A nanobody against pyridoxal phosphate homeostasis protein

Target, the pyridoxal phosphate homeostasis protein of Buchnera aphidicola subsp. Schizaphis graminum: MNNININIKIIKKKIQYFLKKNNYPLKKIKIIAVSKNQGIDKIKLAISSGIHEFGENYVQEGIDKIQKLKKYQNIIWHFIGKVQSNKTKIIAENFDWCQTIDREKIAILLNKYREKKSFPMNVLMQINISNEVTKNGICIKNYKKLAKTISLMPNLNFRGIMMMPEVEKKMIKQNDNYKNGNFIFNELKKEYQSIDTLSLGTSFDIENALLFHSNMIRIGRFIFKNQVR

Starting nanobody: QVQLVESGGALVQPGGSLRLSCAASGRTSGILVIRWYRQAPGKEREWVAYIDLPNNRILYEDSVKGRFTISRDDARNTVYLQMNSLKPEDTAVYYCAAVVNVRGIKTLYWGQGTQVTVSS

Predicted starting complex, target first:
């Protein structure tokens, strides 16, 4: 018995309970275990507990883990950090997903450096509703142009969008950002058949994300926390 | 549906030449990328060459650069790999793979492979 196994079961039950209580469609909700700052042993416990998809925020940390865990052939690695132009080659060569495309230059570079891989890279466009310069993501007024650019890249599969909660406020329950995210997602689905992923929600705001129809949840510390007593 | 058939593999002596074909059939209008791979016995499949068909962008793996050349015949939906100055280490099953765009969904298709043997 390990805490990681228990924590994963709790999350799965919480998601199922929310969907049933609110009469939402029974959909498969993907759980991405955010493994930044976690050791290999904890990742192995998450794998043995049925988690196959992991999110990494920092390129070198992520690459080290990918290399050390190569023998686990069914792991899907998501890059969920800010993409710097000079890191696009390493990201495109090693990750299965990038959730954080926020400008055309990044899409073009990821596509270029994916040329040597057989499978197109799965990508999400990160949306920034607040329009603050210090926030990651493409602003709401420019998302259609970026979406068109991504959709034309032969080595990228444009799967949908991602949004982050407003972490510095710690108060996101009344936030309409996820409502706007769901709207953008549905507009994109009308135009692109590849759109099937709405990546909203972290450990902090799972229920708010589900309320607005997220189908991919990124959970870090709740999964990996120790129960000290 | 897209089908890919490789042909042209043979036994050749070192220094010899071969031309491989990757013929596409079916719904070929959405083909964006053709890649060549090879797999030697007991080894992992490795990338050899790449062509982005709409942009005519061509790349080669370092060990084949200058010896292998991609060309295309769009009327026949065929991509060729001309292999010159062949070496024993080029011995492998050669595969082509295509990425095909169908209304924004990029799907990967593989051929069955063709055997190239470089041996005296």
């Amino acid at each position: 018995m390990n805490n990681i196994n228990i924590n994963i079961k709790i999350i799965k039950k919480k998601i199922q309970y929310f969907l049933k209580k609110n009469n939402y469609p029974l959909k498969k909700i993907k759980i991405i275990a955010v493994s930044k700052n976690q050791g290999i042993d904890k990742i192995k416990l998450a794998i043995s507990s049925g988690i196959h998809e992991f999110g990494e925020n920092y390129v070198q940390e992520g690459i080290d883990k990918i290399q050390k865990l190569k023998k686990y052939q069914n792991i899907i690695w998501h890059f969920i950090g800010k993409v710097q132009s000079n890191k696009t080659k390493i990201i495109a060569e090693n990750f299965d997903w990038c959730q954080t495309i926020d400008r055309e230059k990044i899409a073009i570079l990821l596509n270029k450096y994916r040329e040597k891989k057989s499978f197109p890279m799965n990508v999400l466009m990160q949306i920034n509703i607040s329009n603050e310069v210090t926030k990651n993501g493409i602003c709401i007024k420019n998302y259609k142009k970026l979406a068109k650019t991504i959709s034309l890249m032969p080595n990228l599969n444009f799967r949908g969008i991602m949004m982050m909660p407003e972490v510095e406020k710690k108060m996101i329950k009344q936030n309409d950002n996820y409502k706007n995210g769901n709207f953008i997602f549905n507009e994109l689905k009308k135009e692109y058949q590849s759109i099937d992923t709405l990546s909203l929600g972290t450990s902090f705001d799972i229920e708010n994300a589900l309320l607005f129809h997220s189908n991919m949840i990124r959970i870090g510390r709740f999964i990996f926390k120790n129960q000290v007593r | 549906q897209v089908q890919l058939v490789e042909s042209g593999g043979a036994l050749v002596q070192p220094g010899g030449s071969l031309r491989l074909s990757c013929a596409a059939s079916g719904r070929t209008s959405g083909i964006l990328v053709i890649r060549w791979y090879r797999q030697a016995p007991g080894k992992e499949r490795e990338w050899v060459a790449y062509i982005d068909l709409p942009n005519n962008r061509i790349l080669y793996e370092d060990s084949v650069k200058g010896r292998f050349t991609i060309s295309r015949d769009d009327a026949r939906n065929t991509v060729y790999l001309q292999m010159n100055s062949l070496k024993p280490e080029d011995t492998a099953v050669y595969y082509c793979a295509a990425v095909v765009n169908v209304r924004g969904i990029k799907t990967l298709y593989w051929g069955q492979g063709t055997q190239v043997t470089v041996s005296s």

The site centred on target residues Lys112 to Pro120 and Ile150 to Arg159, with Gln193 and Ser194 alongside. Binder Arg35, in CDR1, hydrogen-bonded to the backbone of the first stretch, and binder Lys106, in CDR3, to that of the second. CDR2 met target Glu115 and Asn155, while aromatic framework residues lay against target Lys116 and Ser118. Numbering is sequential along each chain and follows no antibody scheme. All structures and binding outcomes described here were predicted by computation, not measured.

1. I would call Arg103Gly + Leu108Pro a winner for predicted binding, and this mutant became the parent sequence, the basis for further mutations. In CDR3, Pro108 lay against target Ser118 and Phe119 as leucine had, while Gly103 gave up most of arginine's contact with target Gln193. Binder Tyr37 gained a hydrogen bond to the backbone of target Lys116, and binder Arg35 lost its bond to target Ser118. Proline may have stiffened the loop favorably, but neither mutation was tested alone.

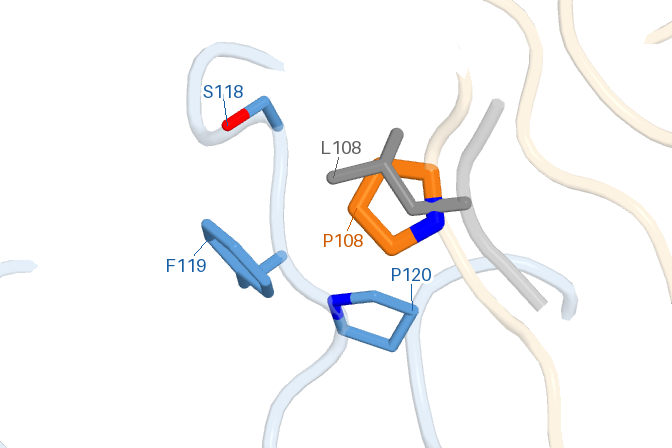
Leu108Pro beside target Ser118, Phe119 and Pro120, with the old side chain gray, the new one orange and target residues blue. Throughout, dashed lines are the polar contacts of just the one model drawn; the discussion ignores those that don't recur across predictions.

2. What Gly30Ala + Pro54Leu + Ile58Thr did to predicted binding was essentially nothing, and the parent sequence was kept. None of these CDR1 and CDR2 positions made lasting contact with the target, before or after. New contacts elsewhere, including a salt bridge from binder Glu44 to target Lys70, brought no evident benefit.

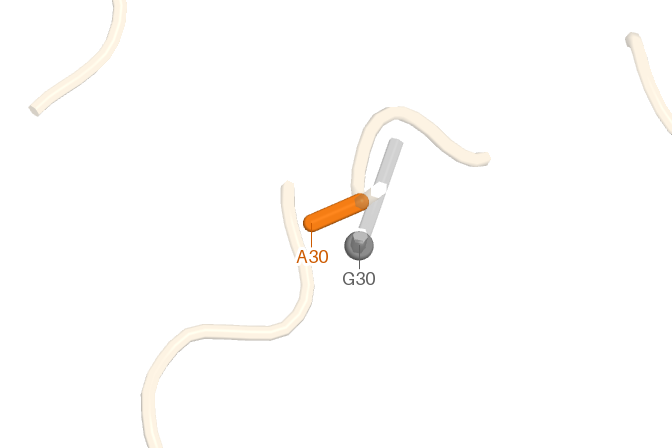
Gly30Ala, with no target residue near enough to be drawn.

3. It was through Tyr50Arg + Asp52Ile + Ile105Ser that the binder was next modified, and its computed affinity fell steeply. In the parent sequence, CDR2 Tyr50 rested against target Glu115 and hydrogen-bonded to target Asn155, Asp52 grazed target Pro154, and CDR3 Ile105 lay against target Arg159 and Ser194. The mutant could not be placed reliably on the target, so lost aromatic and aliphatic packing was only a plausible explanation.

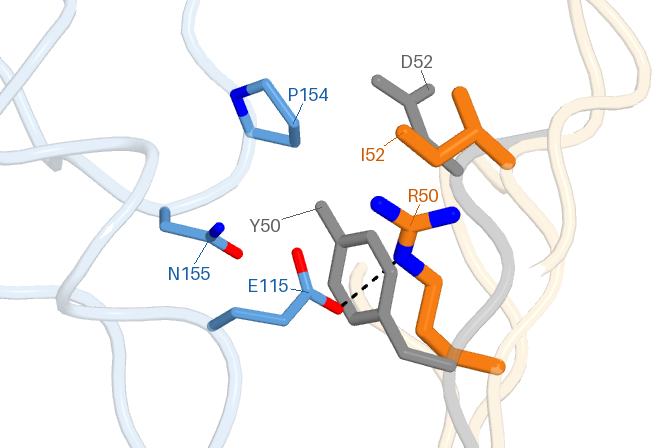
Tyr50Arg + Asp52Ile with target Glu115, Pro154 and Asn155.

4. With Ile34Val + Asn56Gly present, the binder's modelled hold on the target stayed about the same, and the parent sequence stood. Neither position, in CDR1 and CDR2 respectively, engaged the target steadily in either form, so smaller residues apparently cost little.

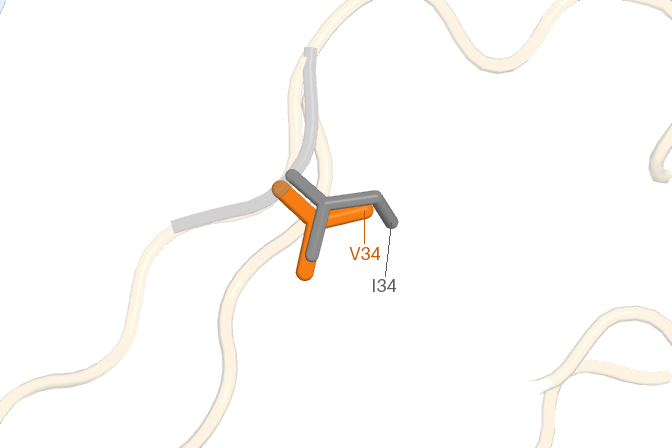
Ile34Val, with no target residue within drawing distance.

5. I would call Asp52Asn + Ile58Thr + Val99Thr + Asn101Asp neutral for predicted binding, and the mutant was not kept. Binder position 52 still skimmed target Pro154, and Thr99 in CDR3, similar in shape to valine, kept the same faint contact with target Ser118, Pro120 and Pro154. Binder positions 58 and 101 remained unengaged. These marginal sites seemed tolerant of polarity changes at constant size.

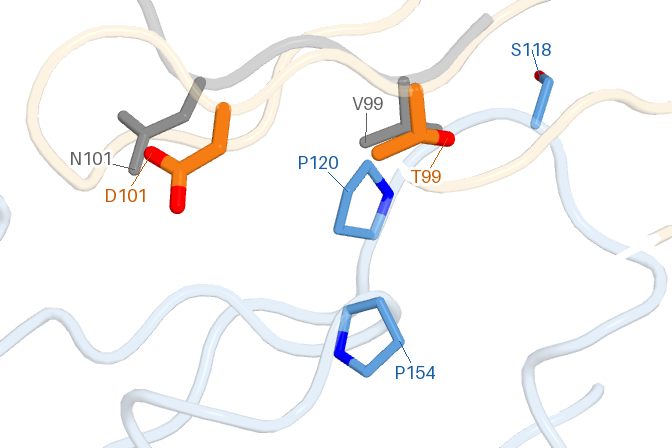
Val99Thr + Asn101Asp with target Ser118, Pro120 and Pro154.

6. What Gly104Ser + Ile105Thr + Lys106Leu did to predicted binding, relative to the parent sequence, was reduce it greatly. No dependable complex emerged. Binder Lys106 had lain against target Pro154 and Asn157 and hydrogen-bonded to the backbone of target Met153 and Leu156. Leucine has no ammonium group to offer backbone carbonyls, a likely source of the loss, although the neighboring CDR3 mutations could also have altered loop shape and packing.

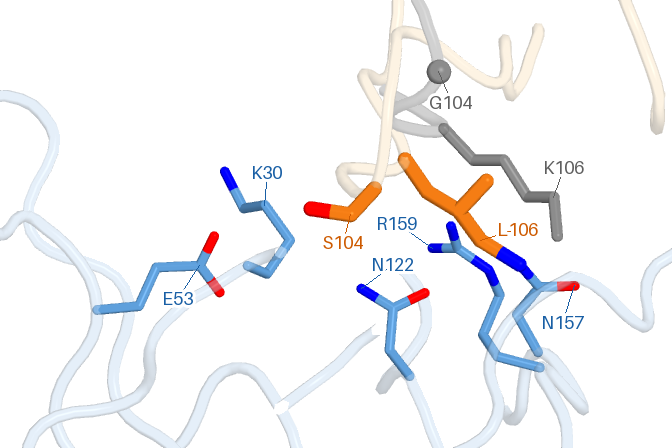
Lys106Leu + Gly104Ser, with the old binder superimposed on the new pose, near target Lys30, Glu53, Asn122, Asn157 and Arg159.

7. The binder was modified through Gly30Ala + Val99Thr + Asn101Leu + Thr107Leu, and its computed affinity rose slightly, making this the parent sequence. Binder Thr99 only brushed target Ser118, Pro120 and Pro154, as valine had, and the other mutated positions had no steady partner on the target. The contacts did not explain the gain.

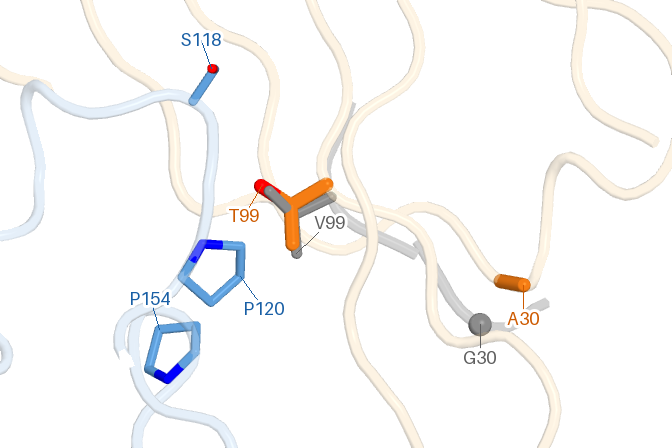
Val99Thr + Gly30Ala with target Ser118, Pro120 and Pro154.

8. Once Asp52Asn + Pro54Ile + Gly103Lys was present, the modelled hold tightened slightly, and these mutations were carried into the parent sequence. Binder positions 52 and 103 still only grazed target Pro154 and Gln193, respectively, and position 54 stayed unengaged. Binder Arg57 settled against target Glu115, but it had also done so in neutral mutant 5, leaving the cause unclear.

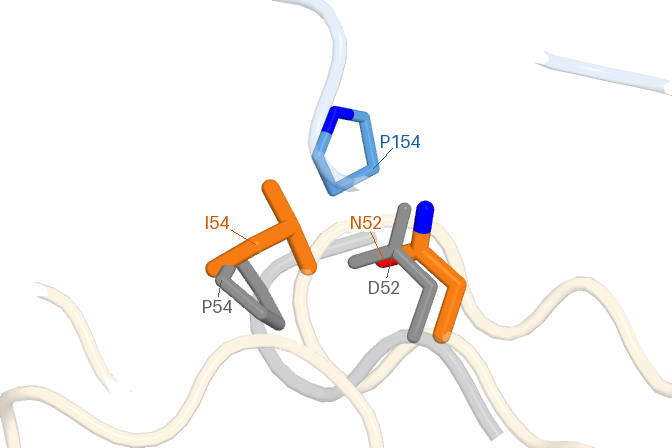
Asp52Asn + Pro54Ile with target Pro154.

9. I would call Asn52Ser + Thr99Ile + Leu101Asn + Pro108Asp a heavy loser for predicted binding. Binder Asp108 kept proline's contact with target Phe119 but not with Ser118, Ser52 no longer reached target Pro154, and Ile99 pressed against target Pro120. Hydrogen bonds from binder Arg35 and Tyr37 to the target backbone were rearranged, and binder Gly104 lost its bond to target Gln193. A carboxylate beside a phenyl ring may have been costly to strip of water, though its effect was not isolated.

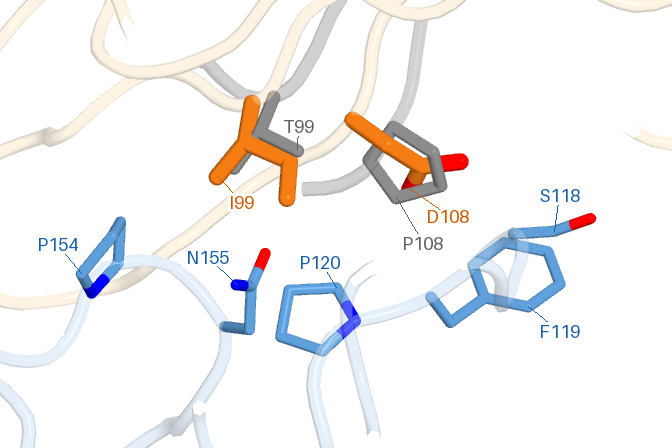
Pro108Asp + Thr99Ile with target Ser118, Phe119, Pro120, Pro154 and Asn155.

10. What Lys103Ser + Gly104His + Ile105His did to expected binding was reduce it far below that of the parent sequence. Binder His105 formed new hydrogen bonds to target Arg159 and the backbone of target Ser194, but His104 lacked glycine's backbone bond to target Gln193. Binder Val33 also lost its packing with target Pro154, binder Tyr50 its bond to target Asn155, and binder Lys106 its contact with target Pro120. Bulky rings at the rim may have gained local bonds at the price of unseating the centre.

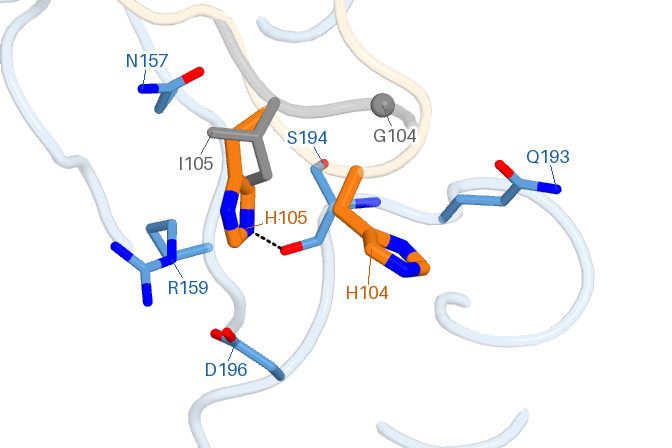
Ile105His + Gly104His with target Asn157, Arg159, Gln193, Ser194 and Asp196.

11. It was through Arg35Asn + Lys103Tyr + Gly104Gln that the binder was altered, and its predicted affinity dropped sharply, with no trustworthy binding geometry. Binder Arg35 had hydrogen-bonded to target Asn155 and to the backbone of target Glu115 and Lys117. Asparagine was probably too short to span these acceptors. Replacing the flexible binder Gly104, as in mutant 10, may have contributed.

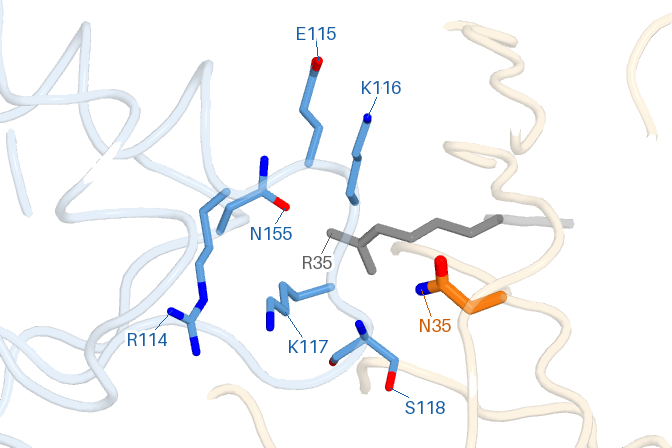
Arg35Asn with target Arg114 through Ser118 and Asn155.

12. With Arg35Glu + Arg57Gln + Lys103Thr + Lys106Trp in place, the modelled hold loosened severely, and the binder's position became uncertain. Every mutation removed a positive charge. Glutamate could not donate the hydrogen bonds of binder Arg35, glutamine could not reproduce the salt bridge from binder Arg57 to target Glu115, and tryptophan lacked the slender, charged tip of binder Lys106. Any of these losses could have mattered.

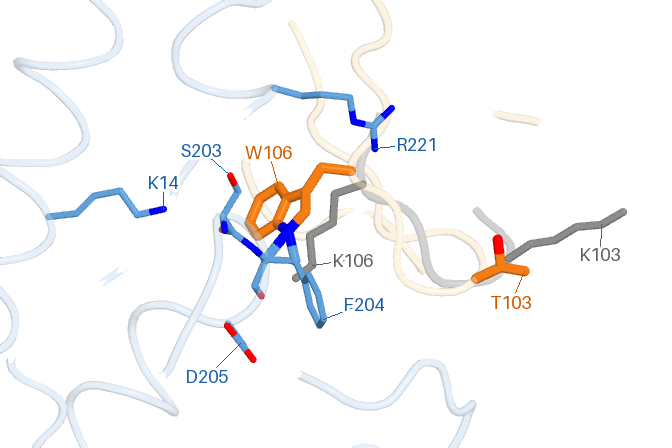
Lys106Trp + Lys103Thr, with the old binder superimposed on the new pose, near target Lys14, Ser203, Phe204, Asp205 and Arg221.

13. I would call Thr99Asn + Lys106Trp a loser for predicted binding by a wide margin. The mutant found no convincing placement. In the parent sequence, Thr99 made only glancing contacts, whereas Lys106 ran along target Pro120, Pro154 and Asn157 and bonded to the backbone of target Ser151, Met153 and Leu156. That contrast pointed to the lysine as the greater loss, since a rigid indole could hardly satisfy the same carbonyls.

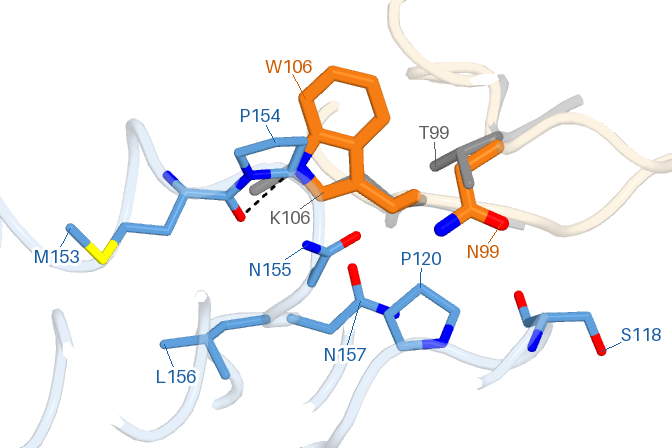
Lys106Trp + Thr99Asn with target Ser118, Pro120 and Met153 through Asn157.

14. What Val33Leu + Asn52Ile + Ile105Thr + Lys106Tyr did to computed binding was weaken it drastically, leaving no reliable view of the new contacts. Tyrosine's neutral hydroxyl was presumably a poor substitute for lysine's ammonium group. The mutant also changed binder Val33, which had rested on target Pro154, and binder Ile105, which had met target Ser194, so the cause may have been shared.

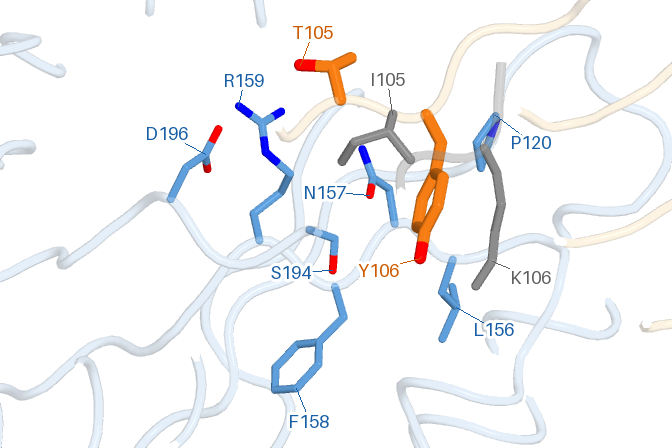
Lys106Tyr + Ile105Thr with target Pro120, Leu156 through Arg159, Ser194 and Asp196.

15. The binder was modified through Arg35Gln + Leu59His + Lys106Asn + Pro108Met, and its predicted affinity fell far below that of the parent sequence. No well-defined complex was obtained. Neutral amides can donate hydrogen bonds, but probably lacked the reach and charge that binder Arg35 and Lys106 had brought to the target backbone. Replacing binder Pro108, beside target Phe119, and binder Leu59, at the edge of target Glu115, had effects that could not be separated.

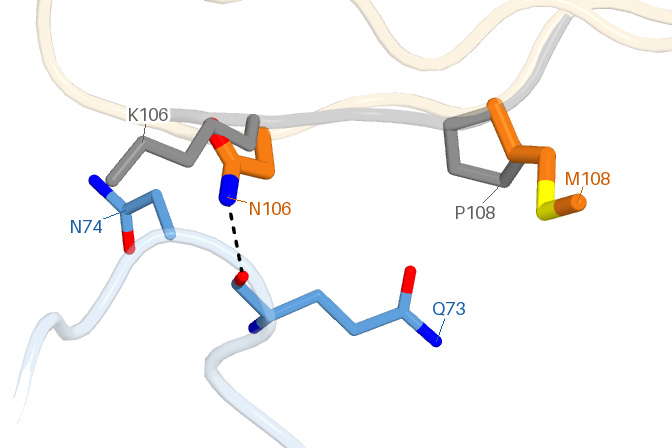
Lys106Asn + Pro108Met, with the old binder superimposed on the new pose, near target Gln73 and Asn74.

The best design overall was mutant 8: QVQLVESGGALVQPGGSLRLSCAASGRTSAILVIRWYRQAPGKEREWVAYINLINNRILYEDSVKGRFTISRDDARNTVYLQMNSLKPEDTAVYYCAATVLVKGIKLPYWGQGTQVTVSS

It combined the changes from mutants 1, 7 and 8, differing from the start by Gly30Ala + Asp52Asn + Pro54Ile + Val99Thr + Asn101Leu + Arg103Lys + Thr107Leu + Leu108Pro. Its predicted binding was far better than that of the starting nanobody, and its interface was modelled with confidence.

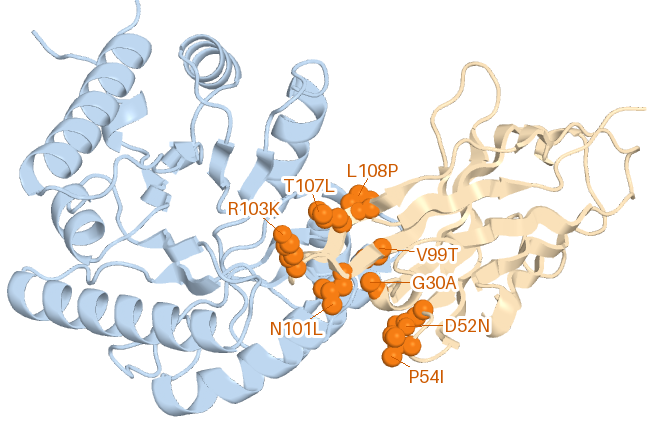
The whole final complex, with the target pale blue, the binder pale orange and side chains that differ from the start as orange spheres.

The predictions favored a binder that offered long, positively charged hydrogen-bond donors to this target's exposed backbone: arginine at position 35 and lysine at 106. Every mutant lacking either fared far worse, although neither was replaced alone. Around them, the favored binder kept aromatic side chains at 37, 47, 50 and 110 against target Glu115, Lys116 and Ser118, aliphatic ones at 32 and 33 against target Pro154, and arginine at 57 to pair with target Glu115. In CDR3, it kept glycine at 104 and isoleucine at 105, and placed proline at 108 against target Ser118 and Phe119.

The predictions disfavored mutants with shorter, neutral or acidic residues at binder position 35, or aliphatic, aromatic or amide residues at 106. Again on the evidence of combined mutations, they argued against aspartate at 108 and bulk at 104, even where new hydrogen bonds formed nearby. Peripheral binder positions such as 30, 54, 58, 101 and 103 left more room for variation, with slight predicted gains at most when the central contacts were left alone.